# Editing a minibinder against a PemK/MazF family toxin

The target is a type II toxin-antitoxin system toxin of the PemK/MazF family, from Thermoplasmata. The binding site spans several strands, their neighboring loops and a helix near the C-terminus.

Target sequence: MIIENLQIWSADVWFEEGTQSKPRPVIVVDSVSYSILQLTSKTEREGYVIKDWEKAGLRKPSVIRTDRLVILRESDFKDYVGTLTERDVEGFLTYLRSNPPYH

Starting binder, 63 residues: NIEEMKEIIKNMKKEEYQEVLEEMRKLYQNATPEERKEYSKIFRLFIFLFLLKQKEEKKEEKQ

Co-folded model of the target and the binder:
């Protein structure tokens, strides 16, 4: 199983409060550390709004949440979903440049 | 701080990045939930700056 940067996967995401949950879409921001950001279809969430979500393999308009980075284990990745289009890669990187995280 | 981290990342080689990223993974996976929240903030800044650096380098190579 090969996991690469900016791929979208279905994965088990574990939080301190959460018990086992259904796999959810994530985008890989670093494949060495297995760092990911969650995707959500809730429009009130702060993040990068994916323009070409269908071409990326998603079933719904989606936002990349940039407010919480999670590091997964390799075994948490279940299924490859797709990859961002070039336009969305550029858009996401521009978003990160314009919205740096606070300490 | 952010400016110090940008400078460190600017001068890092690929092997150094891989070592740092592997250490980040180990720290996170062996951390308590509370430690993970704090590590996530620092690691997020590093990962985002690294992604932006790689994109900048790719543009310069094509010019």

The binder's second helix lies along target residues 30–34 and Ile71. Its third crosses target Val29, Leu37 and Leu69 and reaches Leu93, Leu96 and Arg97.

All structures and effects on binding here are computed, and none has been tested experimentally. Each step edits the binder and is compared with the reference, the best design so far, initially the starting sequence.

## 1. Positions 48 and 56

Q: Binder Phe48 packs against target Leu37, Thr66, Leu96 and Pro101, and Glu56 forms a salt bridge with target Arg97. What happens with glutamine in place of Phe48 and aspartate in place of Glu56?

A: The pair is predicted to weaken binding greatly, and the binder cannot be placed reliably. Glutamine probably suits this hydrophobic patch poorly, though the shorter aspartate may also matter.

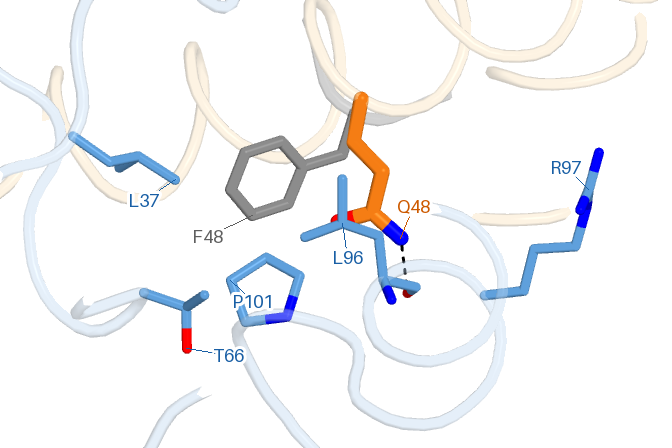
Glutamine in place of Phe48 near target Leu37, Thr66, Leu96 and Pro101, with the old side chain gray, the new one orange and target residues blue. Here and below, any dashes link polar atoms that lie close in one sampled model; only those that persist from model to model count as bonds in the text.

## 2. Positions 40 and 47

Q: Ser40 hydrogen-bonds to the backbone of target Leu69, while Ile47 rests on target Val29, Asp30 and Leu69. How do arginine in place of Ser40 and glutamate in place of Ile47 fare?

A: They rank far lower, with an uncertain binding position. Glutamate would bring negative charge beside target Asp30, and arginine may be too large for serine's space.

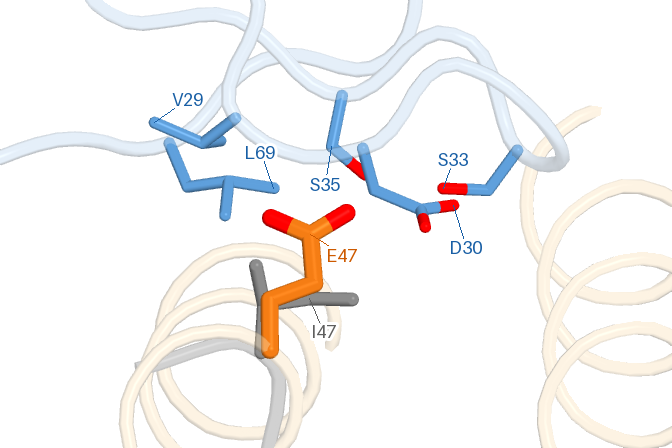
Glutamate in place of Ile47, laid onto the earlier design's pose, near target Val29, Asp30 and Leu69.

## 3. Positions 21 and 55

Q: Leu21 touches target Asp30 and Val32, and Lys55 lies against target Leu93. What comes of alanine in place of Leu21 and arginine in place of Lys55?

A: This design outperforms in silico and becomes the reference. Arg55 keeps the Leu93 contact and forms salt bridges with target Glu86 and Glu90. Ala21 still touches Val32, and binder Tyr17 now hydrogen-bonds to Asp30. Arginine's reach and the room left by alanine could both contribute.

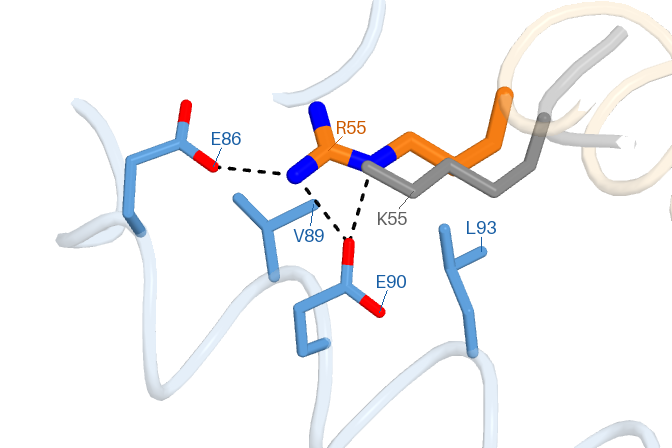
Arginine in place of Lys55, with target Glu86, Glu90 and Leu93.

## 4. Positions 2 and 45

Q: In the reference, Ile2 and Leu45 both touch target Tyr102. What about valine in place of Ile2 and tryptophan in place of Leu45?

A: The ranking is about level, so the reference stays. Both still touch Tyr102. Trp45 also packs on target Pro101 and hydrogen-bonds to its backbone, while binder Arg44 stops packing on target Asp67. These changes may offset each other.

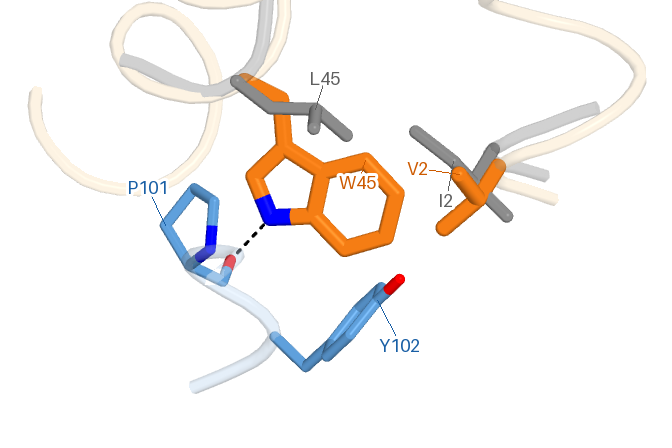
Tryptophan in place of Leu45 and valine in place of Ile2, beside target Pro101 and Tyr102.

## 5. Positions 45 and 59

Q: Leu45 meets target Tyr102, and Lys59 pairs with target Glu90. What follows from valine in place of Leu45 and tyrosine in place of Lys59?

A: Predicted binding hardly changes, and neither edit is kept. Val45 touches target Pro101 and Tyr102, while Tyr59 makes no lasting contact. The salt bridge from binder Lys37 to target Glu16 also disappears. Position 45 seems tolerant of size.

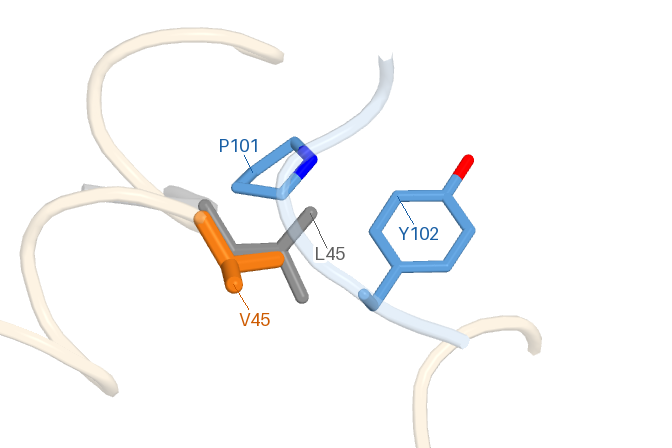
Valine in place of Leu45, near target Pro101 and Tyr102.

## 6. Positions 6 and 44

Q: Lys6 grazes target Tyr102. Arg44 hydrogen-bonds to the backbone of target Thr66 and Asp67 and packs on Asp67, Leu69 and Pro101. How do isoleucine in place of Lys6 and lysine in place of Arg44 compare?

A: They are roughly equal by the score and are set aside. Ile6 has no steady contact. Lys44 loses the packing on Asp67 but keeps the backbone bonds, suggesting that either long, positive donor serves.

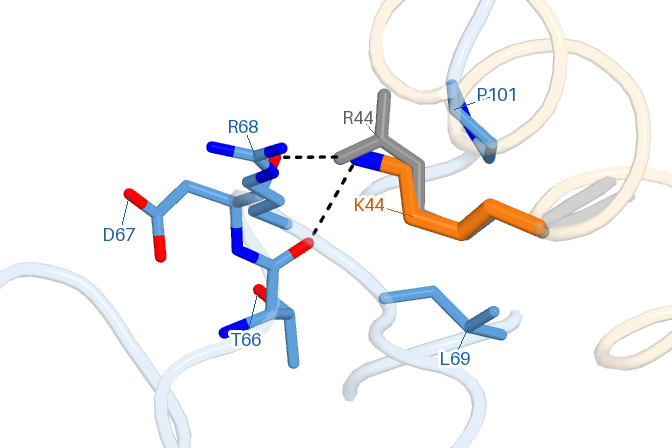
Lysine in place of Arg44, with target Thr66, Asp67, Leu69 and Pro101.

## 7. Positions 51 and 54

Q: Leu51 sits on target Val29, and Gln54 brushes target Asn5. What is the effect of phenylalanine in place of Leu51 and leucine in place of Gln54?

A: The variant underperforms badly in silico. Phe51 leaves Val29 for target Leu6, Phe92 and Leu96, Leu54 finds no steady partner, and binder Arg25 gains contact with target Ile71. The contacts do not readily explain the drop, though the rigid ring may fit awkwardly.

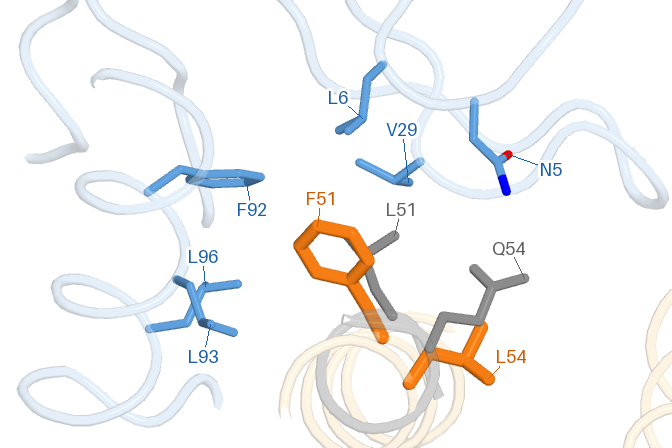
Phenylalanine in place of Leu51 and leucine in place of Gln54, near target Asn5, Leu6, Val29, Phe92 and Leu96.

## 8. Positions 28 and 48

Q: Tyr28 packs against target Ile71, and Phe48 against target Leu37, Leu96 and Pro101. Where do leucine in place of Tyr28 and tryptophan in place of Phe48 leave the design?

A: It ranks much lower, and no dependable arrangement emerges. Tryptophan may overfill the patch, or leucine may cover Ile71 less well than a ring.

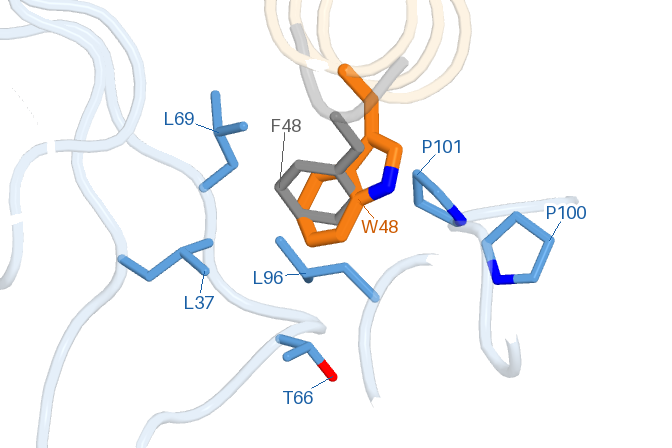
Tryptophan in place of Phe48, near target Leu37, Leu96 and Pro101.

## 9. Positions 28 and 47

Q: Tyr28 covers target Ile71, and Ile47 contacts target Val29, Asp30 and Leu69. What happens with isoleucine in place of Tyr28 and tyrosine in place of Ile47?

A: Binding is predicted to weaken sharply, and the binder's placement is doubtful. Losing a ring at 28 or crowding one in at 47 could be responsible.

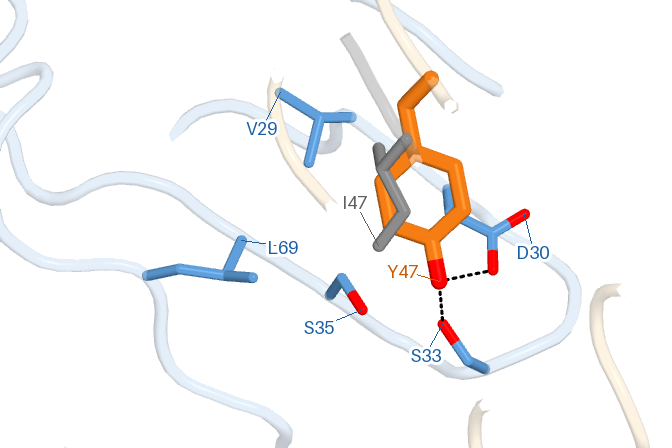
Tyrosine in place of Ile47, near target Val29, Asp30 and Leu69.

## 10. Positions 28 and 47

Q: With Tyr28 on target Ile71 and Ile47 on target Val29, Asp30 and Leu69, how do aspartate in place of Tyr28 and alanine in place of Ile47 fare?

A: The result is far inferior by the score, with no trustworthy binding position. Both edits remove hydrophobic surface, which probably leaves the target's side chains poorly covered.

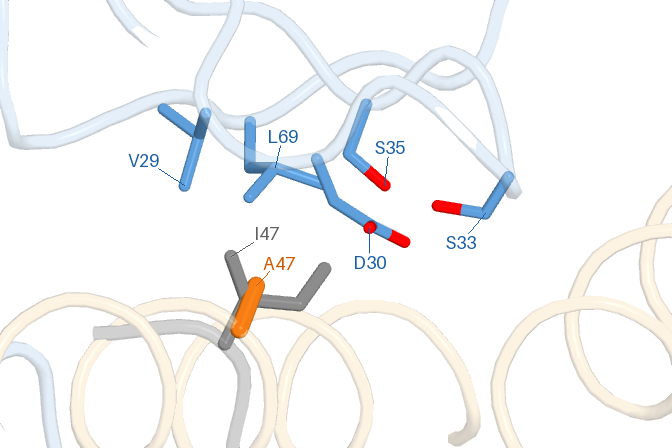
Alanine in place of Ile47, near target Val29, Asp30 and Leu69.

## 11. Positions 13 and 43

Q: Lys13, in a binder loop, has no steady contact, while Phe43 packs on target Ile71. What about asparagine in place of Lys13 and methionine in place of Phe43?

A: The design ranks about the same and is not adopted. Asn13 stays out of contact, and Met43 only skims Ile71. Binder Ser40 loses its backbone bond, but binder Gln29 gains a hydrogen bond to target Arg73, perhaps compensating.

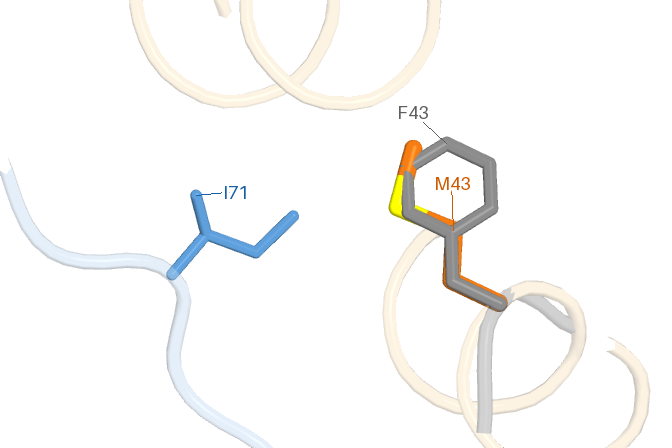
Methionine in place of Phe43, beside target Ile71.

## 12. Positions 2 and 54

Q: Ile2 touches target Tyr102, and Gln54 just reaches target Asn5. What comes of valine in place of Ile2 and asparagine in place of Gln54?

A: Little changes in silico, and the reference stands. Val2 retains its contact, while Asn54 has none that persists. Elsewhere, binder Gln29 bonds to target Arg73, binder Arg36 approaches that like charge, and binder Lys37 loses its salt bridge. Both edited positions appear peripheral.

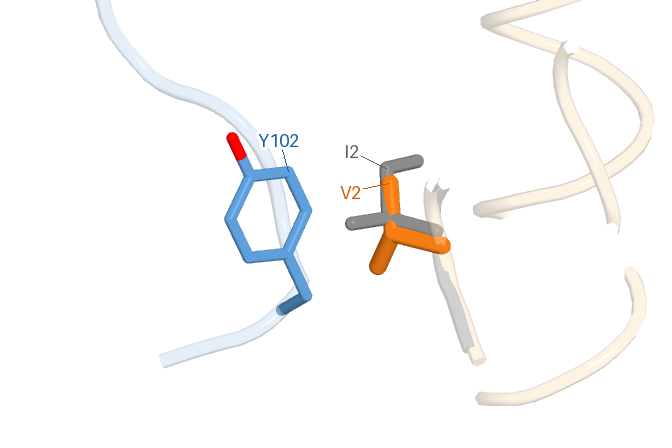
Valine in place of Ile2, beside target Tyr102.

## 13. Positions 25 and 28

Q: Arg25 lies along target Ser33 and Tyr34, and Tyr28 against target Ile71. What follows from threonine in place of Arg25 and valine in place of Tyr28?

A: The variant ranks far below the reference and cannot be positioned with confidence. These short, branched side chains may fail to reach the target, and branching next to the backbone also suits helices poorly.

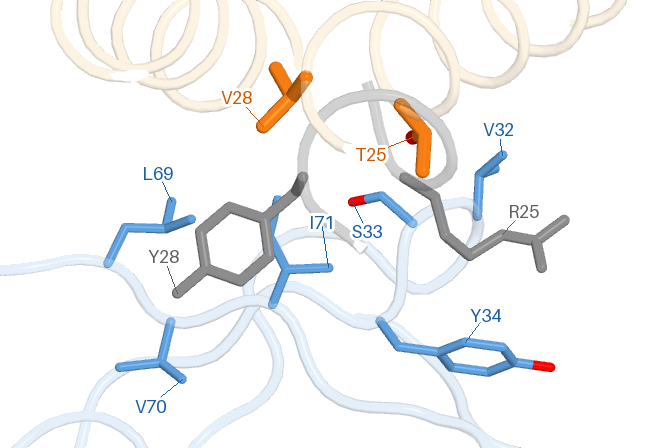
Threonine in place of Arg25 and valine in place of Tyr28, near target Ser33, Tyr34 and Ile71.

## 14. Positions 29 and 43

Q: Gln29 hydrogen-bonds to the backbone of target Ile71, and Phe43 packs on that residue. How do phenylalanine in place of Gln29 and leucine in place of Phe43 compare?

A: Together they are predicted to weaken binding. Phe29 spreads over target Ile71, Leu72 and Arg73, but Leu43 only grazes Leu69 and Ile71, and binder Arg25 loses target Tyr34. The added packing may not repay the lost hydrogen bond and looser fit.

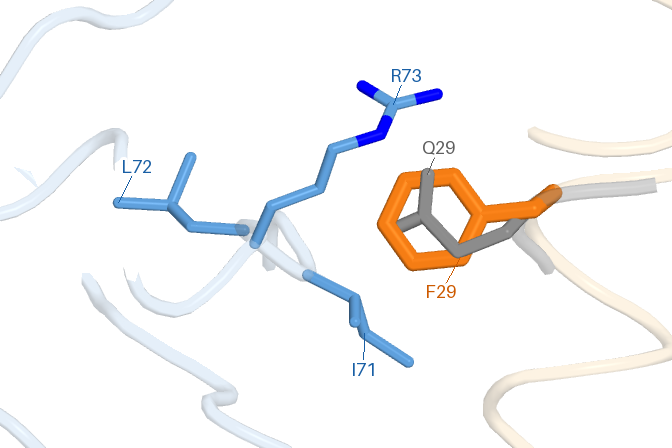
Phenylalanine in place of Gln29, with target Ile71, Leu72 and Arg73.

## 15. Positions 51 and 55

Q: Leu51 touches target Val29, while Arg55 pairs with target Glu86 and Glu90 and lies on Leu93. What is the effect of phenylalanine in place of Leu51 and histidine in place of Arg55?

A: This design is inferior by the score. Phe51 contacts target Leu6, Val29, Phe92, Leu93 and Leu96. His55 touches Leu6 and Leu93 but makes no salt bridge, and binder Arg44 loses its bond to target Thr66. The lost polar contacts plausibly outweigh the extra packing.

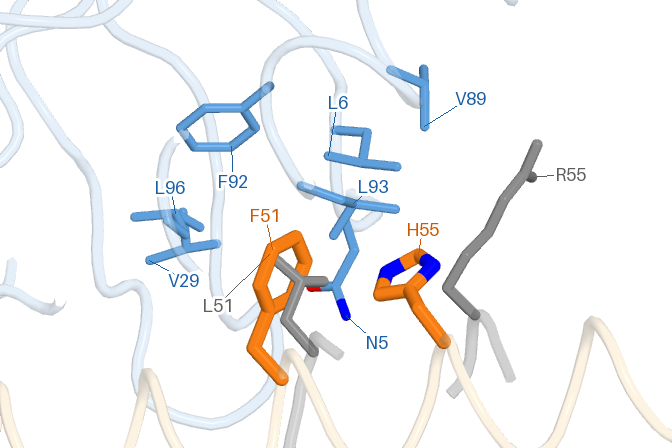
Phenylalanine in place of Leu51 and histidine in place of Arg55, near target Leu6, Val29, Phe92, Leu93 and Leu96.

## 16. Positions 18 and 51

Q: Gln18 brushes target Val32, and Leu51 rests on target Val29. What happens with glutamate in place of Gln18 and methionine in place of Leu51?

A: The pair is predicted to strengthen binding and is carried into a new reference. Glu18 packs on Val32, and Met51 spans Val29 and target Leu93, although binder Ile47 loses target Leu69 and binder Arg55 loses target Glu86. Flexible methionine may fit where a ring does not, but its share cannot be separated from glutamate's.

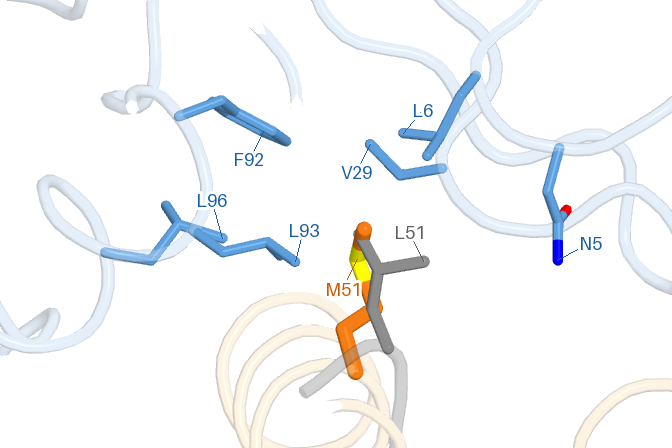
Methionine in place of Leu51, with target Val29 and Leu93.

## 17. Positions 57 and 60

Q: Neither Glu57 nor Glu60 steadily touches the target. What about aspartate in place of Glu57 and alanine in place of Glu60?

A: The ranking barely moves, and the reference is retained. The new residues also stay clear of the target, which probably explains the indifference.

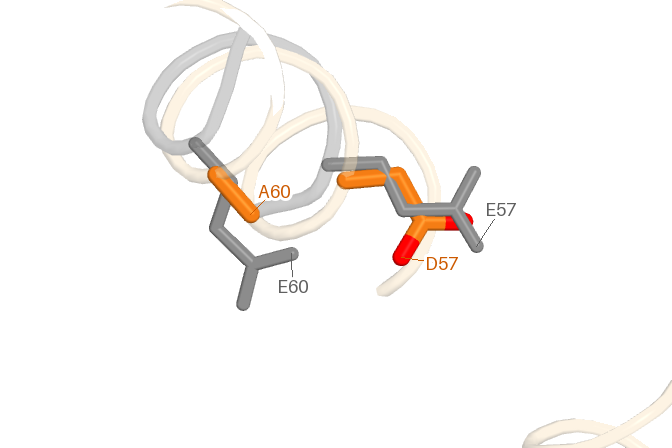
Aspartate in place of Glu57 and alanine in place of Glu60, with no target residue close enough to draw.

## 18. Positions 29 and 43

Q: Gln29 now only skims target Arg73, and Phe43 still packs on target Ile71. How do phenylalanine in place of Gln29 and histidine in place of Phe43 fare?

A: They underperform in silico and are dropped. Phe29 again covers target Ile71, Leu72 and Arg73, while His43 makes only light contact with Leu69 and Ile71. Since methionine at 43 was tolerated despite light contact, suspicion falls on Phe29, though no variant isolates it.

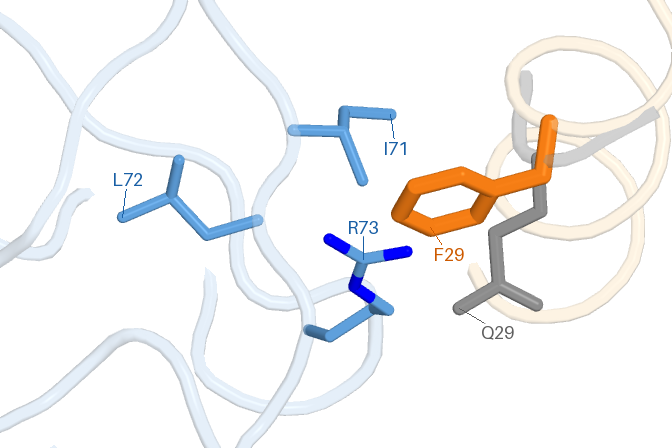
Phenylalanine in place of Gln29, near target Ile71, Leu72 and Arg73.

## The resulting design

The best design comes from step 16 and carries Glu18, Ala21, Met51 and Arg55. It ranks far higher than the start, with a confidently modeled interface.

Final sequence: NIEEMKEIIKNMKKEEYEEVAEEMRKLYQNATPEERKEYSKIFRLFIFLFMLKQREEKKEEKQ

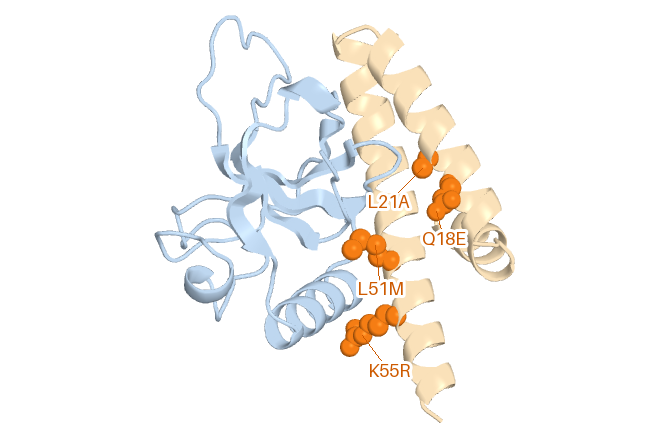
The whole final complex, with the target pale blue, the binder pale orange and side chains that differ from the start as orange spheres.

## What this target wants

The predictions favor a hydrophobic core on the binder: Phe48 against target Leu37, Leu96 and Pro101, Ile47 against Val29 and Asp30, and Tyr28 against Ile71. Every variant altering one of these ranks far lower, although each carries a second edit. Position 51 fares best with flexible methionine between target Val29 and Leu93, and 43 accepts phenylalanine or methionine.

Around that core, they favor arginine or lysine at binder position 44 for the target backbone at Thr66 and Asp67, and Arg55 facing target Glu90 and Thr94. The best design also pairs Glu56 with target Arg97, sets Glu18 and small Ala21 against target Val32, and bonds Tyr17 to target Asp30. Position 45 accepts small or large hydrophobic residues, and the binder's ends tolerate the edits tried.

The predictions argue against shrinking the core residues, making them polar or charged, or enlarging 47 and 48. Designs with phenylalanine at 29 or 51 also rank lower despite touching more of the target, so added contact alone is a poor guide.